# Designing a nanobody against a bacterial S4 domain-containing protein

Target, an RNA-binding S4 domain-containing protein: MRLDQFLQKTGIVKRRSLAKEICDRGQVEIGGRSAKAAHEVSPKDILKVKFHDRRCTYTVLGIPQGNVKKEDRVKYAQLTSEERFHEE

Starting nanobody, numbered sequentially along the chain: QVQLQESGGGLVQSGGSLRLSCAASRNIRSLAFMGWYRQAPGNQRELVASILLDGTTDYVDSVKGRFTISRDIAENTVYLQMNSLNPEDTAVYYCKGIEASPGSSYDYWGKGTQVTVSS

The two are predicted to dock like this:
């Protein structure tokens, strides 16, 4: 599954177009490197996502095969840390 | 491998309150998601309230302001405080837990407890 699709399906990012945009801006890292929107996501990947007011780290638990119910999001991505900051 | 047991259901007058309990057989810190569902006869089971491991809660719109989900980690128990009950809240209430790890997830369900709200 593409990284931008994964971010949207799991609810980390609300819209797929926004997920693609933040990937293209270098705001998503895997393994310490910026990941492109088309990057293939795998279980155990560590995603670092920079938002305007925080940086969140997720562990990929599984890859959805379709739409994800809100209650099932915990099966696919786990928030492992969150660092809040004021936007500069 | 997690057993969930609900209690606190019963018959209550409209406008009344009930507190449901869901006792888990293991440390609830291992459950990424715990939630209360309800099912009235002829309907699909619906999520009513949920709590995530980080303490984030969510509610279906019809119960917002009336129901409160909470937990006591030391007692391995999740609660649903139900206030201002009306007959439309009549259902079997189920507790659900989700255990998730890389490459693996498990759903656990309780047996359910009946809540009946009379007019």
């Amino acid at each position: 599954m593409r990284l931008d699709q994964f971010l949207q399906k799991t609810g980390i990012v609300k819209r797929r177009s926004l997920a693609k945009e933040i990937c293209d801006r270098g705001q998503v890292e895997i393994g310490g490197r910026s990941a492109k929107a088309a990057h293939e996501v795998s279980p155990k990947d560590i995603l670092k996502v920079k938002f305007h007011d925080r940086r969140c780290t997720y562990t990929v638990l599984g890859i959805p095969q379709g739409n994800v119910k809100k209650e099932d999001r915990v099966k696919y991505a786990q928030l492992t840390s969150e660092e809040r900051f004021h936007e500069e | 491998q997690v057993q969930l047991q609900e209690s606190g259901g019963g018959l209550v007058q409209s406008g009344g309150s009930l507190r449901l309990s869901c006792a888990a057989s293991r440390n609830i810190r291992s459950l990424a998601f715990m939630g209360w569902y309800r099912q009235a006869p002829g309907n699909q089971r619906e999520l009513v309230a949920s709590i995530l491991l980080d303490g984030t809660t969510d509610y279906v719109d019809s119960v917002k302001g009336r129901f409160t989900i909470s937990r006591d980690i030391a007692e391995n128990t999740v609660y649903l405080q139900m206030n201002s009950l009306n007959p439309e809240d009549t259902a079997v209430y189920y507790c659900k837990g989700i255990e998730a790890s890389p490459g693996s997830s498990y759903d656990y369900w309780g047996k359910g407890t009946q809540v009946t709200v009379s007019s």

All structures and binding outcomes here were predicted from computer models, and none was measured.

## Design 1: p.Ser101Arg

The mutation p.Ser101Arg put a long, positively charged side chain into the binder's CDR3 loop, where serine had only grazed the target's Leu61. Predicted affinity came out essentially flat. Arginine also just grazed Leu61, suggesting that this position contributed little to the interface. The starting sequence remained the working design.

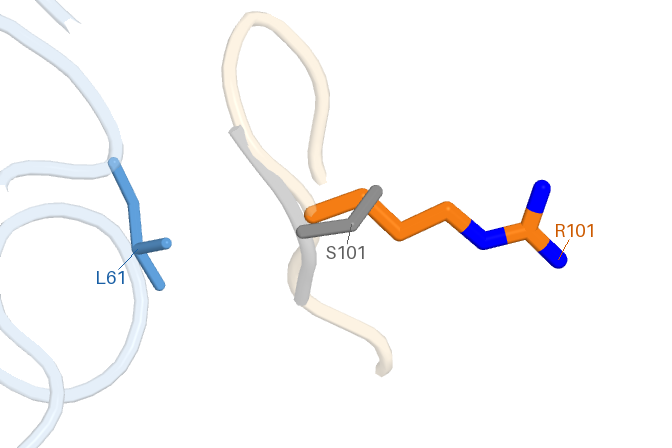
Close-up of p.Ser101Arg near target Leu61, with the old side chain in gray, the new one in orange and target residues in blue. Only one of the repeated predictions is pictured each time, with dashes for its possible hydrogen bonds; the text goes by what most predictions agree on, which may be fewer bonds.

## Design 2: p.Ala100Leu

Next door in CDR3, p.Ala100Leu enlarged an alanine that lightly touched the target's Leu61, Val74 and Lys75. Frankly, the mutant looked like a large step backward in predicted binding. No reliable bound arrangement emerged, so its contacts could not be read. A branched side chain may have needed more room than the site offered, and alanine stayed.

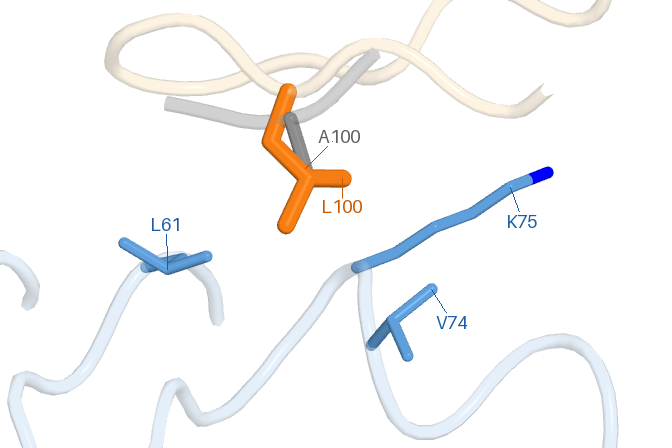
p.Ala100Leu overlaid on the working design's pose, with target Leu61, Val74 and Lys75.

## Design 3: p.Ala100Met

The mutation p.Ala100Met replaced the same alanine, close to target Leu61, Val74 and Lys75, with an unbranched, flexible side chain. With it, the binder was predicted to hold the target far less firmly. Again the model could not place the binder with confidence. Since both leucine and methionine were rejected, size seemed a likelier obstacle than branching.

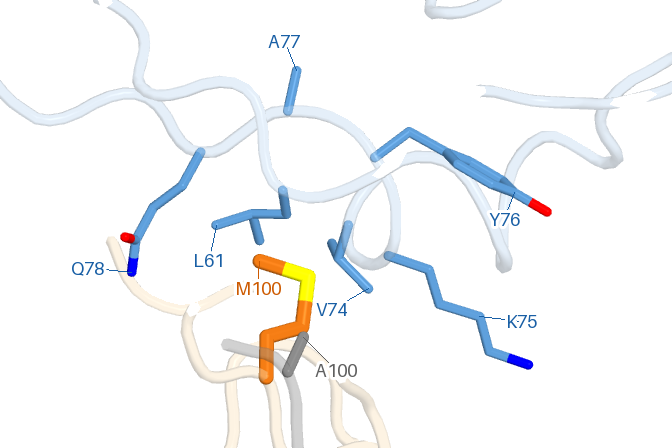
p.Ala100Met overlaid on the working design's pose, with target Leu61 and the stretch from Val74 to Gln78.

## Design 4: p.Ala32Lys

In CDR1, p.Ala32Lys lengthened a residue that rested against the target's Val74. Predicted affinity went up. Lysine kept that contact, reached target Leu61 and formed a hydrogen bond with target Gln78, while the binder's framework Leu47 gained contact with target Glu71. Lysine probably suited the site because its hydrocarbon stem could cover nonpolar residues while its amino group reached a polar partner. This became the working design.

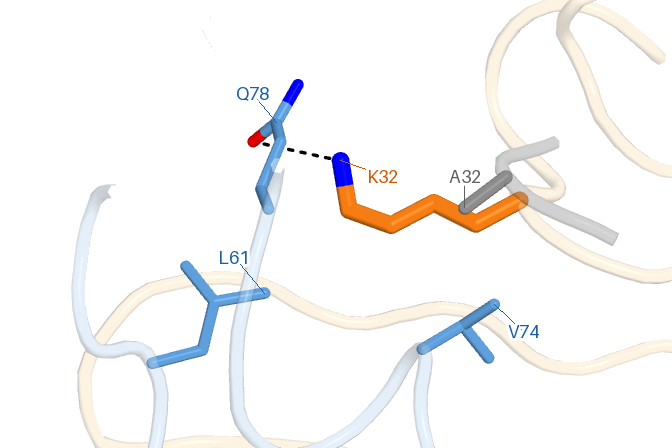
p.Ala32Lys with target Leu61, Val74 and Gln78.

## Design 5: p.Pro102Ile

The CDR3 mutation p.Pro102Ile replaced a proline that lay against the target's Lys44 and Leu61. This mutant looked like an improvement in predicted binding. Isoleucine retained both contacts and added target Thr59. Elsewhere, the binder's Tyr37 regained a hydrogen bond to Glu71 seen in the starting model, and Leu47 lost its contact there. Wider coverage of the target's strand surface may explain the gain, although removing proline could also have relaxed the loop. The mutation was carried forward alongside Lys32.

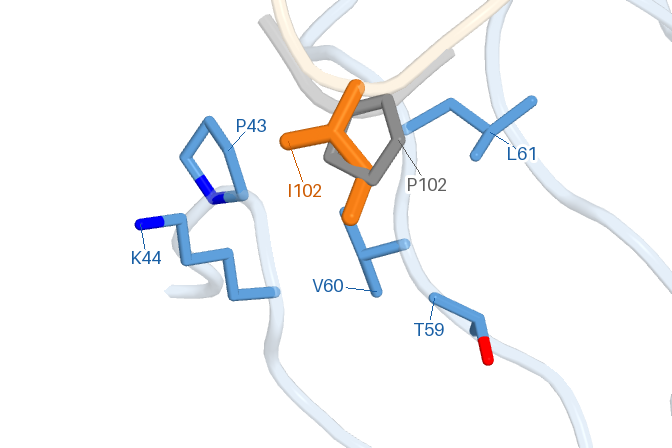
p.Pro102Ile with target Pro43, Lys44, Thr59, Val60 and Leu61.

## Design 6: p.Ser105Ala

The mutation p.Ser105Ala removed the hydroxyl from a CDR3 serine that sat against the target's Lys75. With alanine, the binder was expected to hold the target about as firmly. The Lys75 contact persisted, so the hydroxyl appeared dispensable. The working design kept serine.

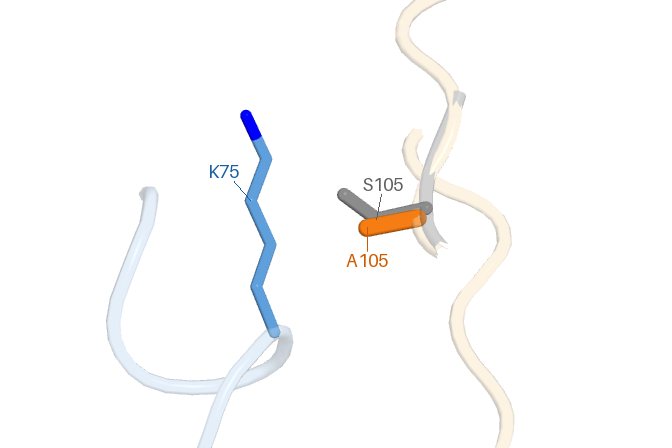
p.Ser105Ala beside target Lys75.

## Design 7: p.Asp107Ser

The binder's Asp107, in CDR3, formed a salt bridge with target Lys75 but also lay near the like-charged target Asp72. The mutation p.Asp107Ser removed its charge. Predicted affinity fell sharply, and the model found no convincing complex. The salt bridge was probably worth much more than any relief from repulsion, so aspartate stayed.

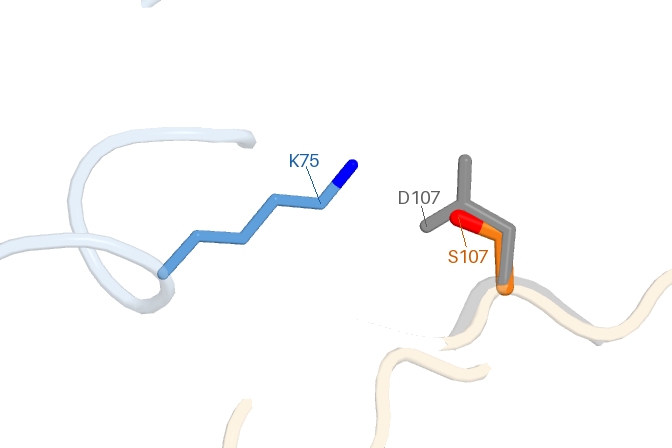
p.Asp107Ser overlaid on the working design's pose, beside target Lys75.

## Design 8: p.Phe33Tyr

In CDR1, p.Phe33Tyr added a hydroxyl to a ring that leaned on the target's Glu71. In the prediction, the mutant looked like a wash. Tyrosine touched both Glu71 and Val74, but the added contact brought no clear benefit. The shared aromatic ring probably did the useful work, and phenylalanine was retained.

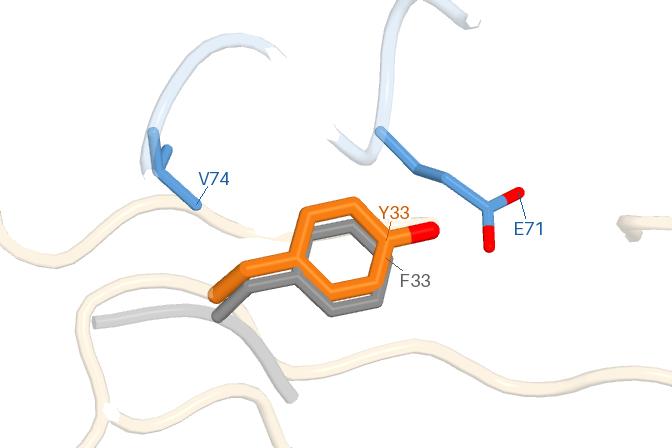
p.Phe33Tyr with target Glu71 and Val74.

## Design 9: p.Ile98Arg

The mutation p.Ile98Arg introduced a positive charge in CDR3, where isoleucine nestled against the target's Val74 and Lys75. With arginine, the binder was predicted to grip far less firmly, and no dependable pose was found. Isoleucine had likely matched the nonpolar surface of the valine and the lysine's stem, whereas arginine brought extra length and a charge that Lys75 could repel. The mutation was dropped.

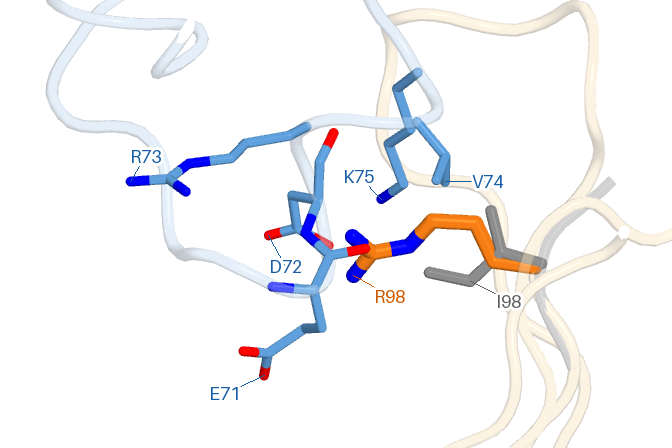
p.Ile98Arg overlaid on the working design's pose, with the target stretch from Glu71 to Lys75.

## Design 10: p.Ser105Glu

The mutation p.Ser105Glu placed a negative charge where the binder's serine met target Lys75. Computed affinity went steeply down. The bound arrangement became uncertain, so there was no evidence for the salt bridge that the opposite charges might suggest. Given that alanine had been tolerated, glutamate's bulk, its charge or both were plausible causes. Serine stayed.

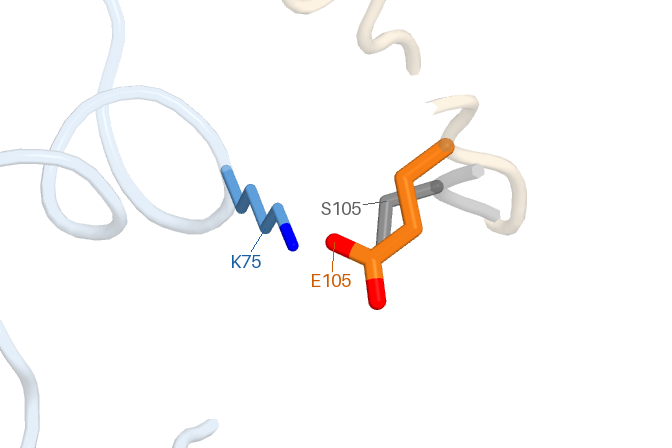
p.Ser105Glu beside target Lys75.

## Design 11: p.Ile98Glu

The mutation p.Ile98Glu tested the opposite charge from arginine at the isoleucine that contacted target Val74 and Lys75. Plainly put, it looked like a major setback for predicted binding. This variant also lacked a trustworthy pose. Because both charges fared badly, losing a well-fitted hydrophobic side chain explained the results more simply than repulsion alone. Isoleucine was kept.

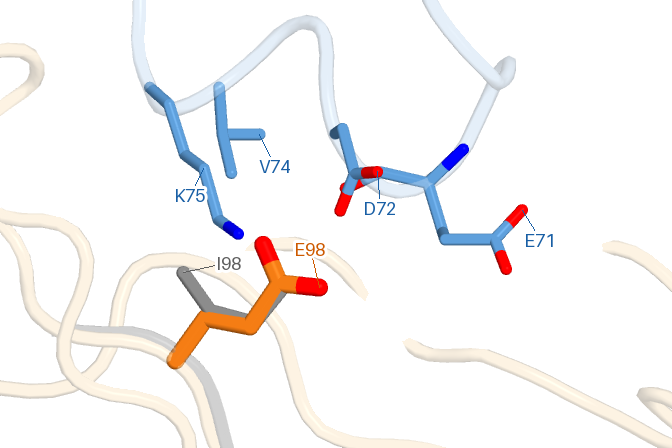
p.Ile98Glu overlaid on the working design's pose, with target Glu71, Asp72, Val74 and Lys75.

## Design 12: p.Lys32Gly

The mutation p.Lys32Gly removed the CDR1 side chain that now touched target Val74 and hydrogen-bonded to Gln78. Without it, the binder was predicted to hold the target much less firmly. Glycine only brushed Val74, the hydrogen bond vanished and the binder shifted on the target. Lysine had probably helped fix the orientation, and glycine may also have loosened the loop. Lys32 remained.

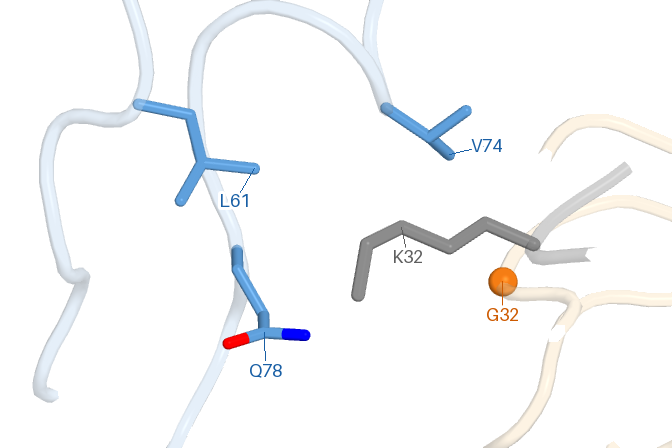
p.Lys32Gly with target Leu61, Val74 and Gln78.

## Design 13: p.Leu52Tyr

In CDR2, p.Leu52Tyr put an aromatic ring in place of a leucine that scarcely reached the target's Val74. Predicted affinity rose. Tyrosine settled against both Glu71 and Val74. The binder's Leu47 also recovered its contact with Glu71, while Ile102 lost contact with Leu61. The broad ring likely covered a part of the target's helical surface that leucine had left underused. Tyr52 joined Lys32 and Ile102 in the working design.

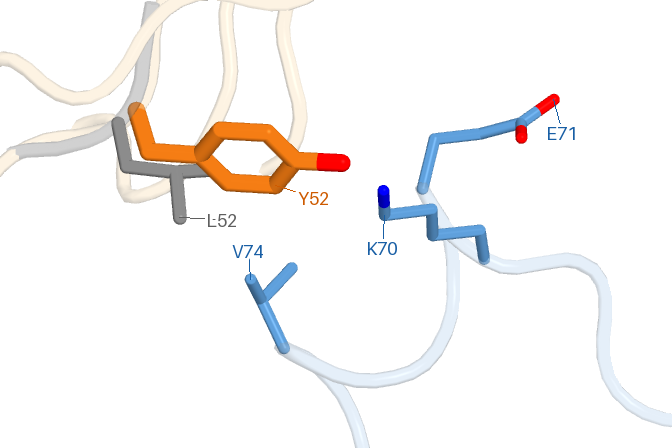
p.Leu52Tyr with target Lys70, Glu71 and Val74.

## Design 14: p.Phe33Ile

The mutation p.Phe33Ile exchanged the CDR1 ring lying on target Glu71 for a smaller, branched hydrophobic group. The mutant looked like a long step backward in modelled binding. Isoleucine made no consistent contact with the target, the binder moved, and its Tyr52 lost contact with Glu71. Hydrophobicity alone seemed insufficient here, perhaps because a flat ring was needed to seat the binder. Phenylalanine stayed.

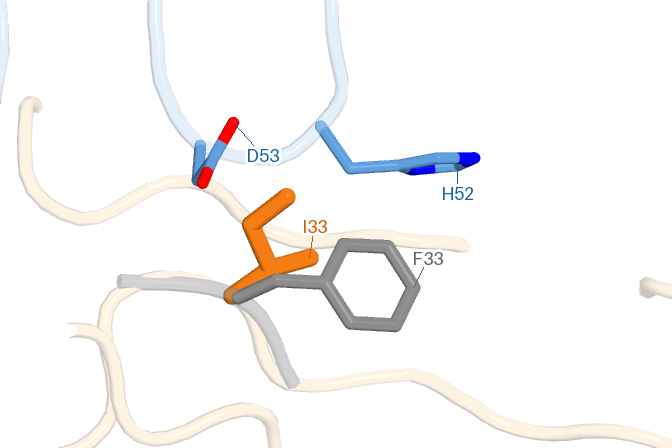
p.Phe33Ile with the earlier binder overlaid on the variant's pose, showing target His52 and Asp53.

## Design 15: p.Ser105Asp

The mutation p.Ser105Asp put a shorter acid than glutamate at the CDR3 serine adjoining target Lys75. With aspartate, the binder was expected to hold on far more weakly, and the model gave no credible placement. Shortening the acid had not helped, which pointed toward charge, possibly repulsion from the binder's Asp107 or the target's Asp72. Crowding remained possible too, since both acids are larger than serine and alanine. The working design was unchanged.

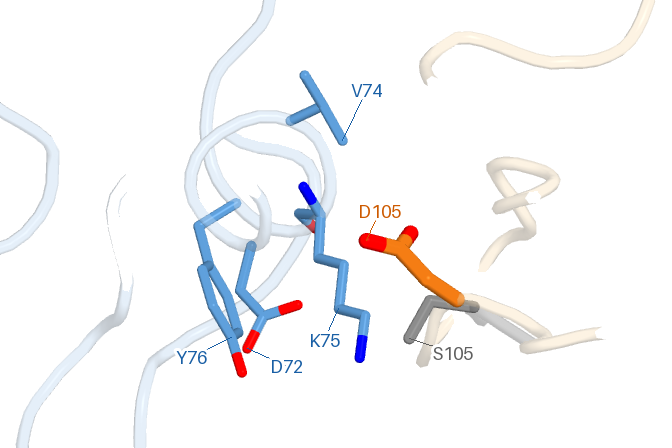
p.Ser105Asp overlaid on the working design's pose, with target Asp72, Val74, Lys75 and Tyr76.

## Design 16: p.Phe33Trp

The mutation p.Phe33Trp enlarged the binder's ring against target Glu71. Predicted affinity stayed roughly level. Tryptophan contacted Glu71 and Val74, but the binder's Tyr52 lost its Glu71 contact, so the changes may have offset each other. With tyrosine and tryptophan tolerated and isoleucine not, position 33 appeared to favor aromatic side chains generally. Phenylalanine was retained.

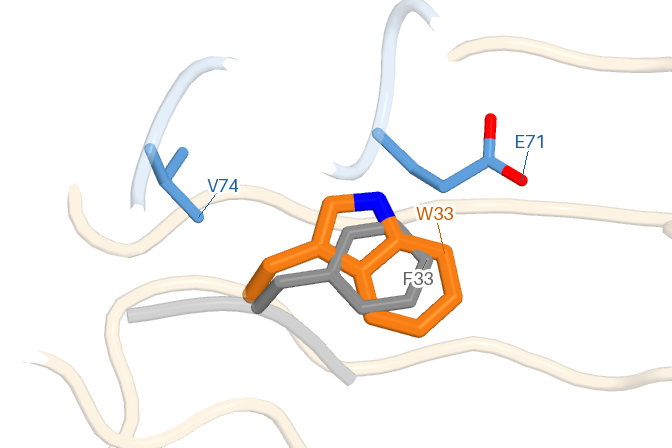
p.Phe33Trp with target Glu71 and Val74.

## Design 17: p.Lys32Gly

Here p.Lys32Gly was made with Tyr52 present, again removing a lysine that touched target Val74 and hydrogen-bonded to Gln78. It looked like a step backward in predicted binding, though a smaller one than in Design 12. Glycine barely reached Val74, while the binder's Phe33 gained contact with Val74 and its Ala100 with Lys75. These contacts and Tyr52 may have cushioned the loss without replacing lysine, which was kept.

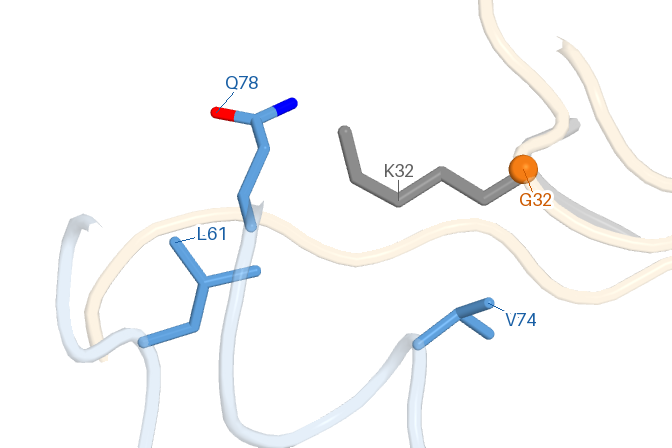
p.Lys32Gly in the Tyr52 background, with target Leu61, Val74 and Gln78.

## What the predictions favored

The best design overall was Design 13, carrying p.Ala32Lys+p.Leu52Tyr+p.Pro102Ile. Its interface was modelled with confidence, and its predicted binding was far better than that of the starting nanobody.

Final sequence: QVQLQESGGGLVQSGGSLRLSCAASRNIRSLKFMGWYRQAPGNQRELVASIYLDGTTDYVDSVKGRFTISRDIAENTVYLQMNSLNPEDTAVYYCKGIEASIGSSYDYWGKGTQVTVSS

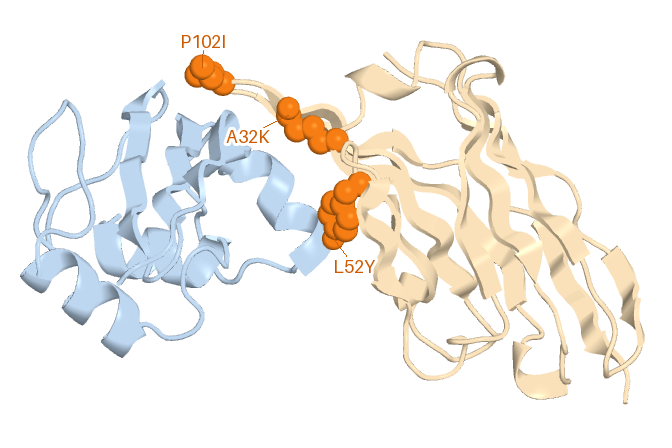
The whole final complex, with the target in pale blue, the binder in pale orange and the side chains that differ from the start as orange spheres.

The predicted interface centered on the target's helical Glu71, Val74 and Lys75. The models favored aromatic rings at binder positions 33 and 52 to cover Glu71 and Val74, and hydrophobic Ile98 against Val74 and Lys75. At the margins, they favored a long hydrogen-bond donor, lysine, at position 32 to reach Gln78, and isoleucine at 102 against Lys44 and Thr59. An acid at 107 appeared important for pairing with Lys75.

Other contacts in the final model were never tested by mutation. The binder's Asp58 formed a salt bridge with Lys70, its Tyr37 and Leu47 met Glu71, and its Gly103 made a backbone hydrogen bond with Leu61.

The predictions favored keeping binder positions 100 and 105 small. They argued against either charge at 98, acids at 105, and removing the side chain at 32, the ring at 33 or the charge at 107.